Engineer: The target is a DUF3859 domain-containing protein from Atopomonas, possibly just one domain of it, and we have a 64-residue minibinder.

Target sequence: MRQVIWAVGLCLPVLAQAQVSLQGEVEAGLFIHQHTDLKEGERVLLRNDQPIEPTRSIPARLGSKFGVRFSLAGKQQGDQPLTFLYLTPGVIDGQGQRLDRFEVQQALQPHTRHEVMAFEFSEQGEVVPGQWRFLVFQGPRKLLEEHFEVR

Starting binder: QRYITVTSPEGDSMEVEDLFPGVEYHIDPEDPDILLVEVKGKELKFPVGTYQKDINKRIEEALQ

Computed backbone of the complex, before any changes:
């Protein structure tokens, strides 16, 4: 008897993967630099807890750092990473290439208090006025989207 | 410049520039203000406040 046992396949539906969800308020805005002696565009290694000024209007200058901070419920060890997608009006990179989008893979750790998605203008070619869109995915699921006007 | 977040098991976090594929980052378990960077079997240490350009230069030199 070579019949496939259909009931066995149906009795084990695809196991629900652990899914994260937004918990609490999404903070969006301008990250406050705590090192006032830096020249424009200079950057230092920082802890991931900078204050955020709530705003969607971002100054178009070197040193502006902006984005989102958010918390997730339901994180588990080995979870699928987040994809951070930046959509830009057309950044010119250090090689002279025009880039409308960037992606970052961000690993999840179960014990982190929050996640941060940020972009900092570190070169003049990155300082492109217009609408910037920040999207966070886990696999195909969109968790959040924010937009900023750089002017 | 885009960032990735490096996190310790204790919940401390730092932002590093997303520039160097294949480089491993850890927060020093003895000092949560120290970033450890493993490059080709070498371990580099950087305290919070180190200029990012200096971190990048040392990683580039270690990759050579």
């Amino acid at each position: 008897m070579r019949q496939v046992i259909w009931a066995v396949g149906l009795c084990l539906p695809v196991l629900a993967q652990a899914q994260v969800s937004l918990q609490g308020e999404v903070e969006a805005g301008l990250f406050i630099h705590q090192h006032t002696d830096l020249k424009e565009g200079e950057r230092v290694l920082l802890r991931n807890d900078q204050p955020i000024e709530p705003t969607r209007s971002i100054p178009a200058r070197l040193g502006s750092k902006f984005g989102v901070r958010f918390s997730l419920a339901g994180k588990q060890q080995g979870d699928q990473p987040l994809t951070f997608l930046y959509l830009t009006p057309g950044v010119i990179d250090g090689q002279g290439q025009r880039l409308d989008r960037f992606e970052v893979q961000q690993a999840l750790q179960p014990h982190t208090r929050h996640e941060v998605m940020a972009f900092e203008f570190s070169e003049q070619g990155e300082v492109v006025p217009g609408q910037w869109r920040f999207l966070v995915f886990q696999g195909p699921r969109k968790l959040l989207e924010e937009h900023f006007e750089v002017r | 410049q885009r960032y990735i977040t490096v996190t310790s098991p204790e919940g401390d976090s730092m932002e590093v520039e997303d520039l160097f594929p294949g480089v491993e980052y850890h927060i020093d378990p003895e000092d949560p203000d120290i970033l450890l960077v493993e490059v080709k079997g070498k371990e580099l240490k950087f305290p919070v406040g180190t200029y990012q350009k200096d971190i990048n230069k040392r990683i580039e030199e270690a990759l050579q």

What is the site like?

Analyst: The target's loop from Arg43 to Asn48 forms backbone hydrogen bonds with the binder, while neighbouring target strands meet the binder's first strand. All structures and changes in binding here are computed, not measured.

Engineer: With the starting binder as parent, does D12E/M14A/V16P weaken or strengthen predicted binding?

Analyst: It weakens it greatly, leaving no reliable pose. In the parent's second strand, Asp12 forms a salt bridge with target Arg47, and Met14 rests on target Leu45. Alanine removes bulk and proline can disrupt a strand, but the blame can't be separated.

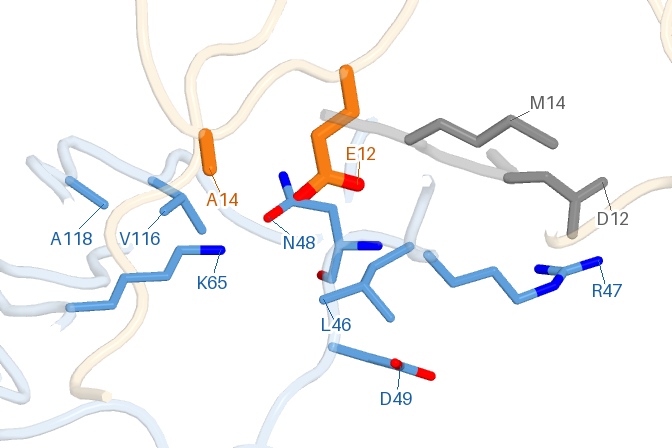
D12E and M14A overlaid on the parent's pose near target Leu46, Arg47 and Asn48, with old side chains gray, new ones orange and target residues blue. Throughout, dashed lines are the polar contacts of just the one model drawn; a bond that most other predictions lack is treated as absent in the text.

Engineer: Will the target be bound less tightly after E17R?

Analyst: Yes, far less tightly, by prediction. Glu17, on the same binder strand, pairs with target Arg43. Arginine only grazes it, so the likely cost is replacing a salt bridge with like charges.

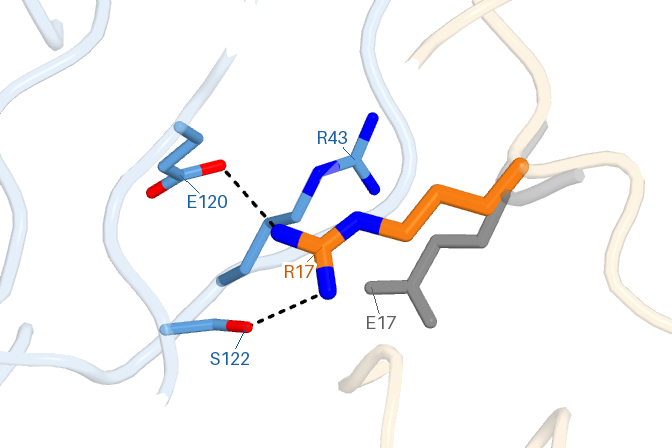
E17R beside target Arg43, Glu120 and Ser122.

Engineer: Claim: Q1N/E15A/E17N binds better than the parent. Agree or disagree?

Analyst: Disagree; it's predicted to bind worse. Binder positions 15 and 17 lose their salt bridges to target Lys65 and Arg43. Positions 1 and 15 also lose backbone pairing with target Glu120 and Leu46. Any of these could matter.

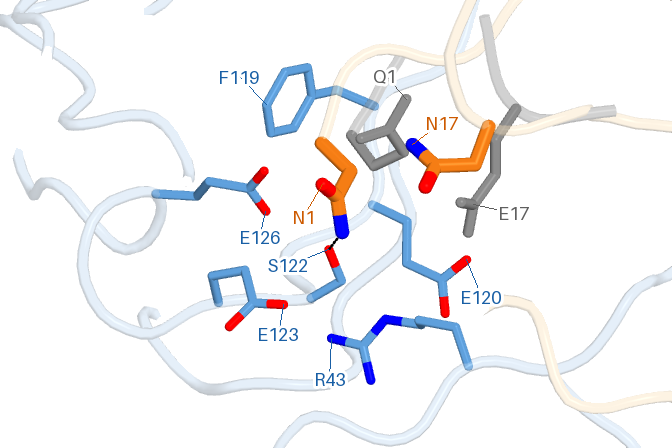
Q1N and E17N near target Arg43, Glu120 and Ser122.

Engineer: Does R2E/I4F/D12Y weaken or strengthen binding?

Analyst: It weakens predicted binding. Arg2, on the binder's first strand, lies against target Tyr86, Phe102, Val104 and Phe119; the shorter glutamate misses Phe119. Binder Phe4 adds little, and Tyr12 gives up the salt bridge to target Arg47.

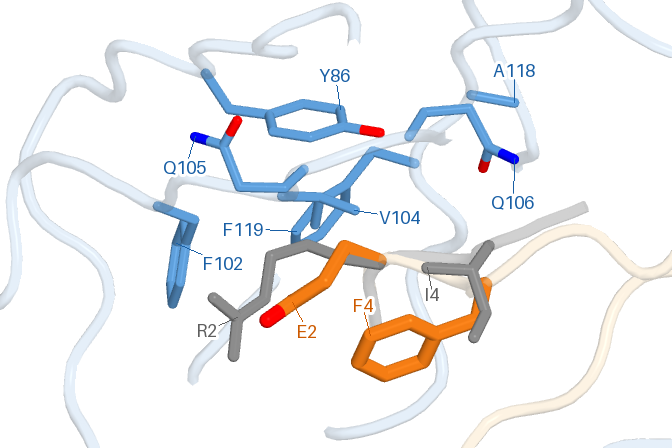
R2E and I4F near target Tyr86, Phe102, Val104 and Phe119.

Engineer: Is the target held less tightly after P32L?

Analyst: Yes, much less tightly in the model. This binder loop position keeps its backbone hydrogen bond to target Arg47, though binder Glu15 loses its pairing with target Leu46. The contacts don't explain so large a drop; perhaps proline shapes the loop.

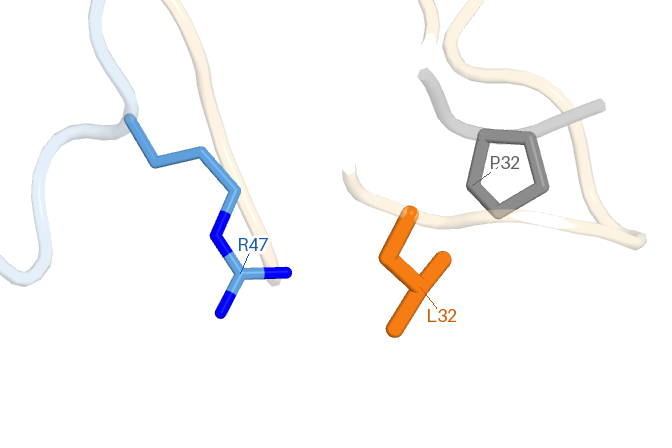
P32L beside target Arg47.

Engineer: Claim: M14H/E15L/G49K is the better binder. Agree?

Analyst: Disagree; predicted binding is far worse, and the pose changes. Binder Leu15 lies on target Val104 and Phe119, abandoning Leu46 and Lys65, while His14 touches target Arg43 through Leu45. Lysine at binder loop position 49 loses glycine's backbone pairing with target Leu45.

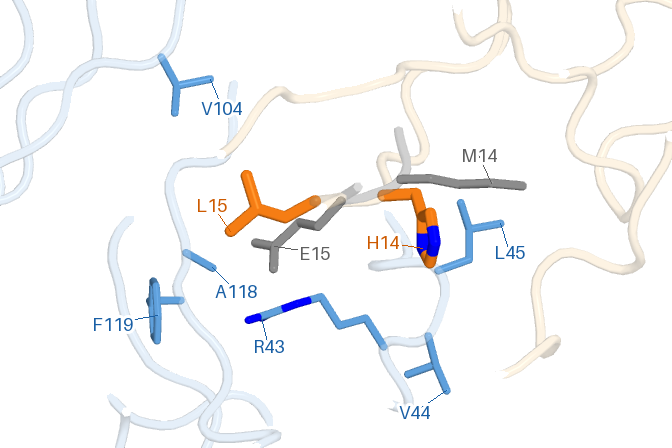
E15L and M14H near target Leu45, Val104 and Phe119, with the parent overlaid on the new pose.

Engineer: Which way does Y3Q/E17Q/P32D move binding?

Analyst: Toward weaker, by prediction. Binder Tyr3 lies against target Lys65 and Glu120, hydrogen-bonding to the latter; glutamine does neither. Binder Asp32 gains a salt bridge to target Arg47, but Gln17 loses the one to Arg43.

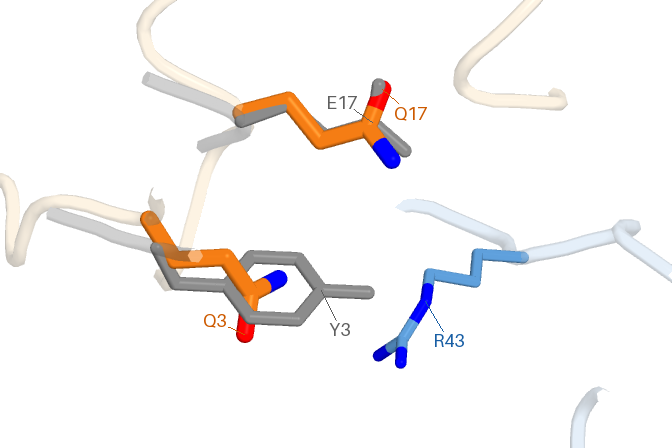
Y3Q and E17Q near target Arg43, with the parent overlaid on the new pose.

Engineer: Will V16I loosen the binder's hold?

Analyst: Yes, it's expected to. Either side chain merely brushes target Leu45. Binder contacts with target Lys65, Gln109 and Arg47 disappear elsewhere, so the extra bulk may shift the binder's strands, though nothing local explains it.

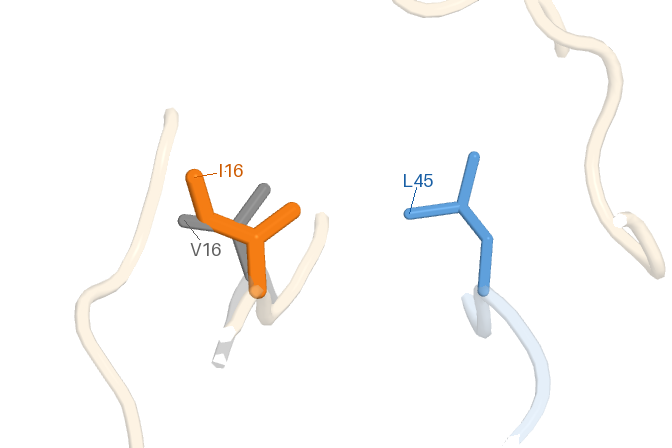
V16I beside target Leu45.

Engineer: Claim: Q1R/R2K/E10Q beats the parent. Agree?

Analyst: Disagree; it's modelled as binding worse. Binder Lys2 keeps the charge but loses the target's aromatic patch, suggesting charge alone isn't enough. Binder Arg1 and Tyr3 both lose hold of target Glu120, although Gln10, in a loop, gains a backbone hydrogen bond to target Arg113.

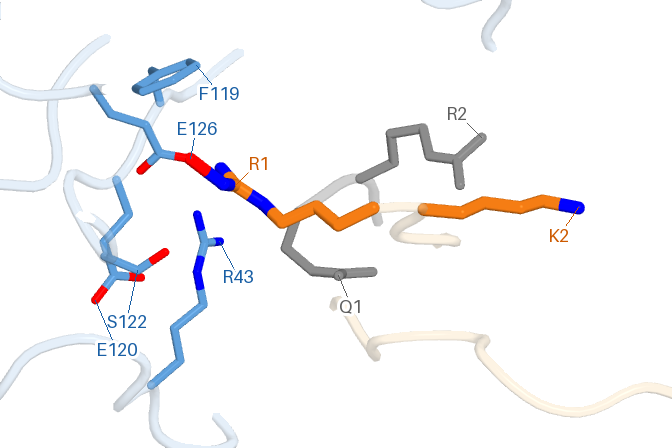
R2K and Q1R near target Phe119, Glu120 and Glu126, with the parent overlaid on the new pose.

Engineer: Does L35Q weaken or strengthen binding?

Analyst: It strengthens predicted binding, so this mutant becomes the parent. Both side chains, on the binder's fourth strand, touch target Leu45. The binder's first strand gains contacts with target Arg43, Val104 and Gln109, so the benefit may be indirect.

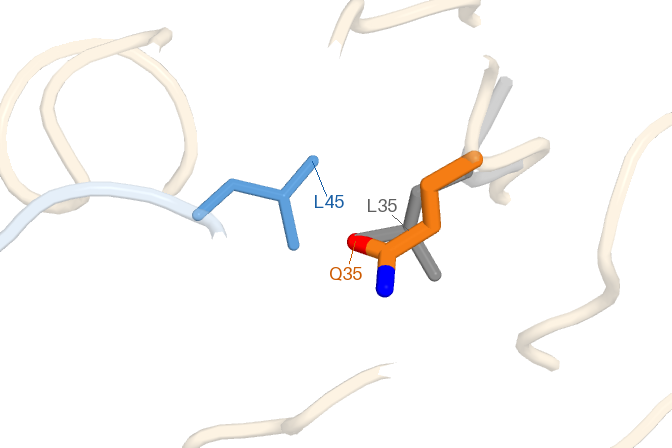
L35Q beside target Leu45.

Engineer: Will the target be bound less tightly after Y3R/T5N/V48L?

Analyst: Yes, far less tightly by prediction, with no dependable pose. In the parent, Tyr3 hydrogen-bonds to target Glu120 and Thr5 to target Asn48 and Gln106, while Val48, in a loop, hardly participates. Disturbing the first strand is a plausible cause.

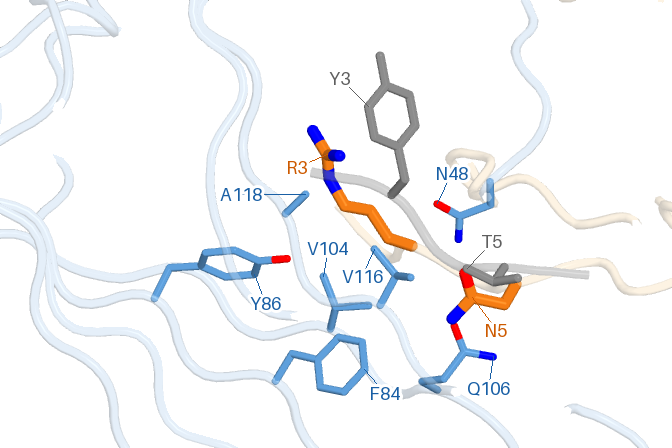
Y3R and T5N overlaid on the parent's pose near target Asn48, Gln106 and Ala118.

Engineer: Claim: E15Q/Y51R/Q52F binds better than the parent. Agree?

Analyst: Agree, it's predicted to bind better and is carried forward. Binder Gln15 keeps the backbone pairing with target Leu46 and hydrogen-bonds to Lys65 in place of the salt bridge. Binder loop position 51 trades packing on target Leu38 and Val44 for salt bridges to Asp37 and Glu42. Phe52, in the binder's helix, extends that position's packing to hydrophobic target Leu45. The swaps arrive together, so none earns sole credit.

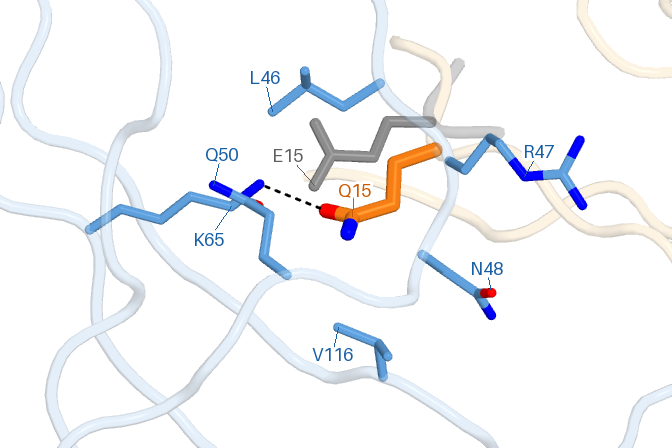
E15Q near target Leu46, Asn48 and Lys65.

Engineer: Does Y3L/F52I/I55N weaken or strengthen binding?

Analyst: It sharply weakens predicted binding. Binder Leu3 lacks tyrosine's hydroxyl and loses the hydrogen bonds to target Arg43 and Glu120. In the binder's helix, Ile52 keeps phenylalanine's partners, but polar Asn55 scarcely reaches target Leu45, which Ile55 covers in the parent.

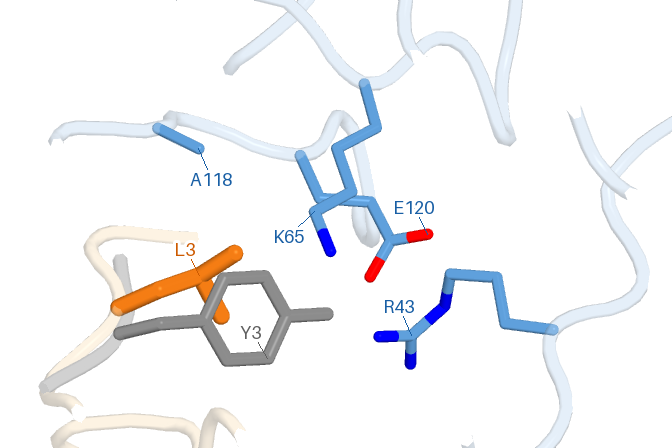
Y3L near target Arg43, Lys65, Ala118 and Glu120.

Engineer: Is the target bound less tightly after G22N/D33N/Q35L?

Analyst: No, more tightly by prediction, making this the new parent. In the binder's loops, Asn22 makes no lasting target contact, and Asn33 hydrogen-bonds to target Arg47 instead of forming a salt bridge. The restored Leu35 still touches target Leu45. Binder Tyr3 and Asp18 gain packing on target Ala118 and Val104, but the cause of the improvement is unclear.

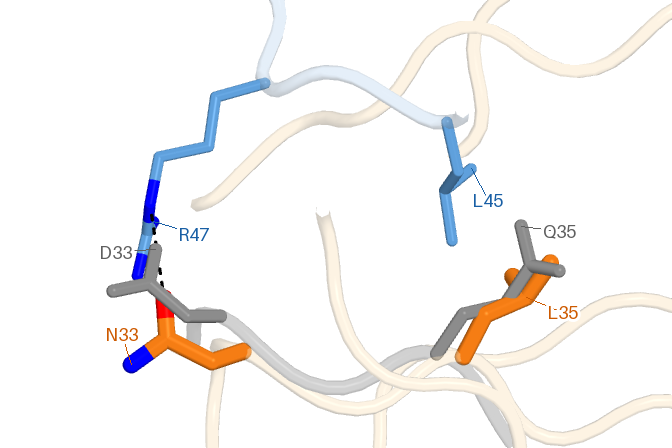
D33N and Q35L beside target Leu45 and Arg47.

Engineer: Claim: E10S/G11S/P32G improves on the parent. Agree?

Analyst: Disagree; computed binding is worse. Binder Ser11 and Gly32 gain hydrogen bonds to target His111 and Arg47, while Ser10 stays clear of the target and Asp18 leaves target Val104. The contacts explain little; losing proline may again unsettle the loop.

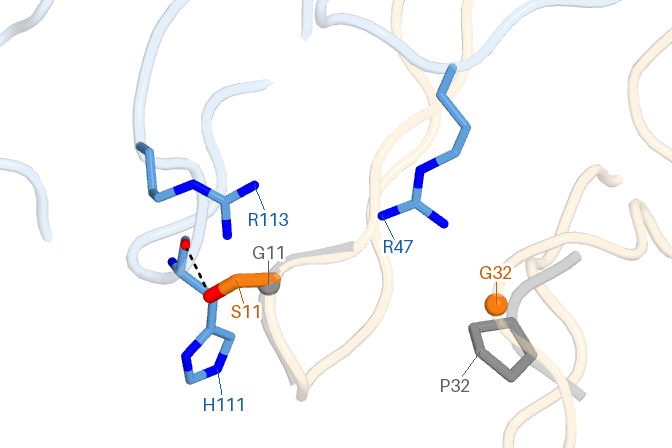
G11S and P32G near target Arg47, His111 and Arg113.

Engineer: Does S8Y/R51Y/I55V weaken or strengthen binding?

Analyst: It weakens predicted binding greatly. Binder Tyr51 packs against the target loop but forfeits the salt bridges to Asp37 and Glu42. The smaller binder Val55 loses target Leu45, and Tyr8, on the first strand, finds no steady partner.

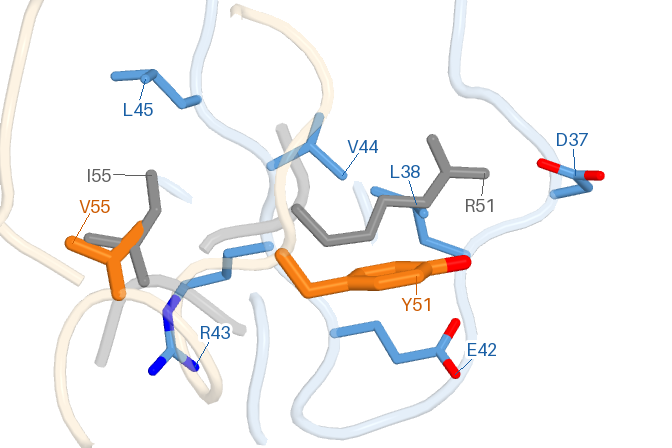
R51Y and I55V near target Asp37, Glu42 and Leu45.

Engineer: Which design comes out best?

Analyst: The parent carrying E15Q/G22N/D33N/Y51R/Q52F relative to the start. It has a confidently modelled interface and is predicted to bind far better than the starting binder.

Its sequence: QRYITVTSPEGDSMQVEDLFPNVEYHIDPEDPNILLVEVKGKELKFPVGTRFKDINKRIEEALQ

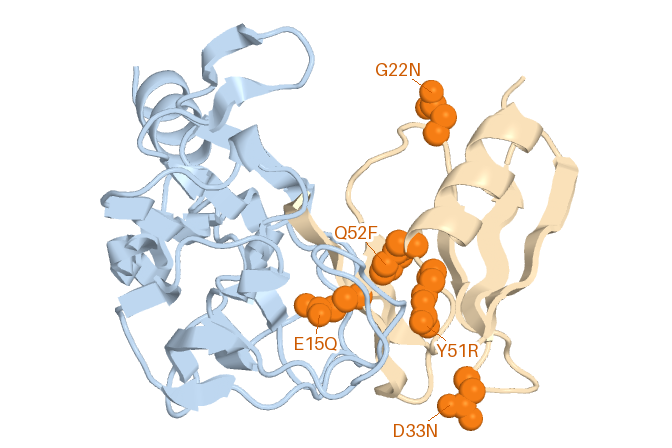
The final complex, with the target pale blue, the binder pale orange and side chains that differ from the start as orange spheres.

Engineer: So what does this target want from a binder?

Analyst: The predictions favor backbone pairing along the target's Arg43 to Asn48 loop, through binder positions 13, 15, 49, 50 and 52. They favor surrounding target Leu45 with hydrophobic Met14, Phe52 and Ile55, while binder position 35 accepts leucine or glutamine. On the binder's first strand, Arg2 suits the target's aromatic patch, and Tyr3 supplies a ring and hydroxyl for target Lys65 and Glu120.

They also favor complementary charges: binder Asp12 and Glu17 opposite target Arg47 and Arg43, and binder Arg51 opposite target Asp37 and Glu42. Neutral amides serve at binder positions 15 and 33. Much of this is inferred from combined swaps. The clearest things to avoid, from single swaps, are arginine at binder position 17, leucine replacing Pro32 and isoleucine replacing Val16.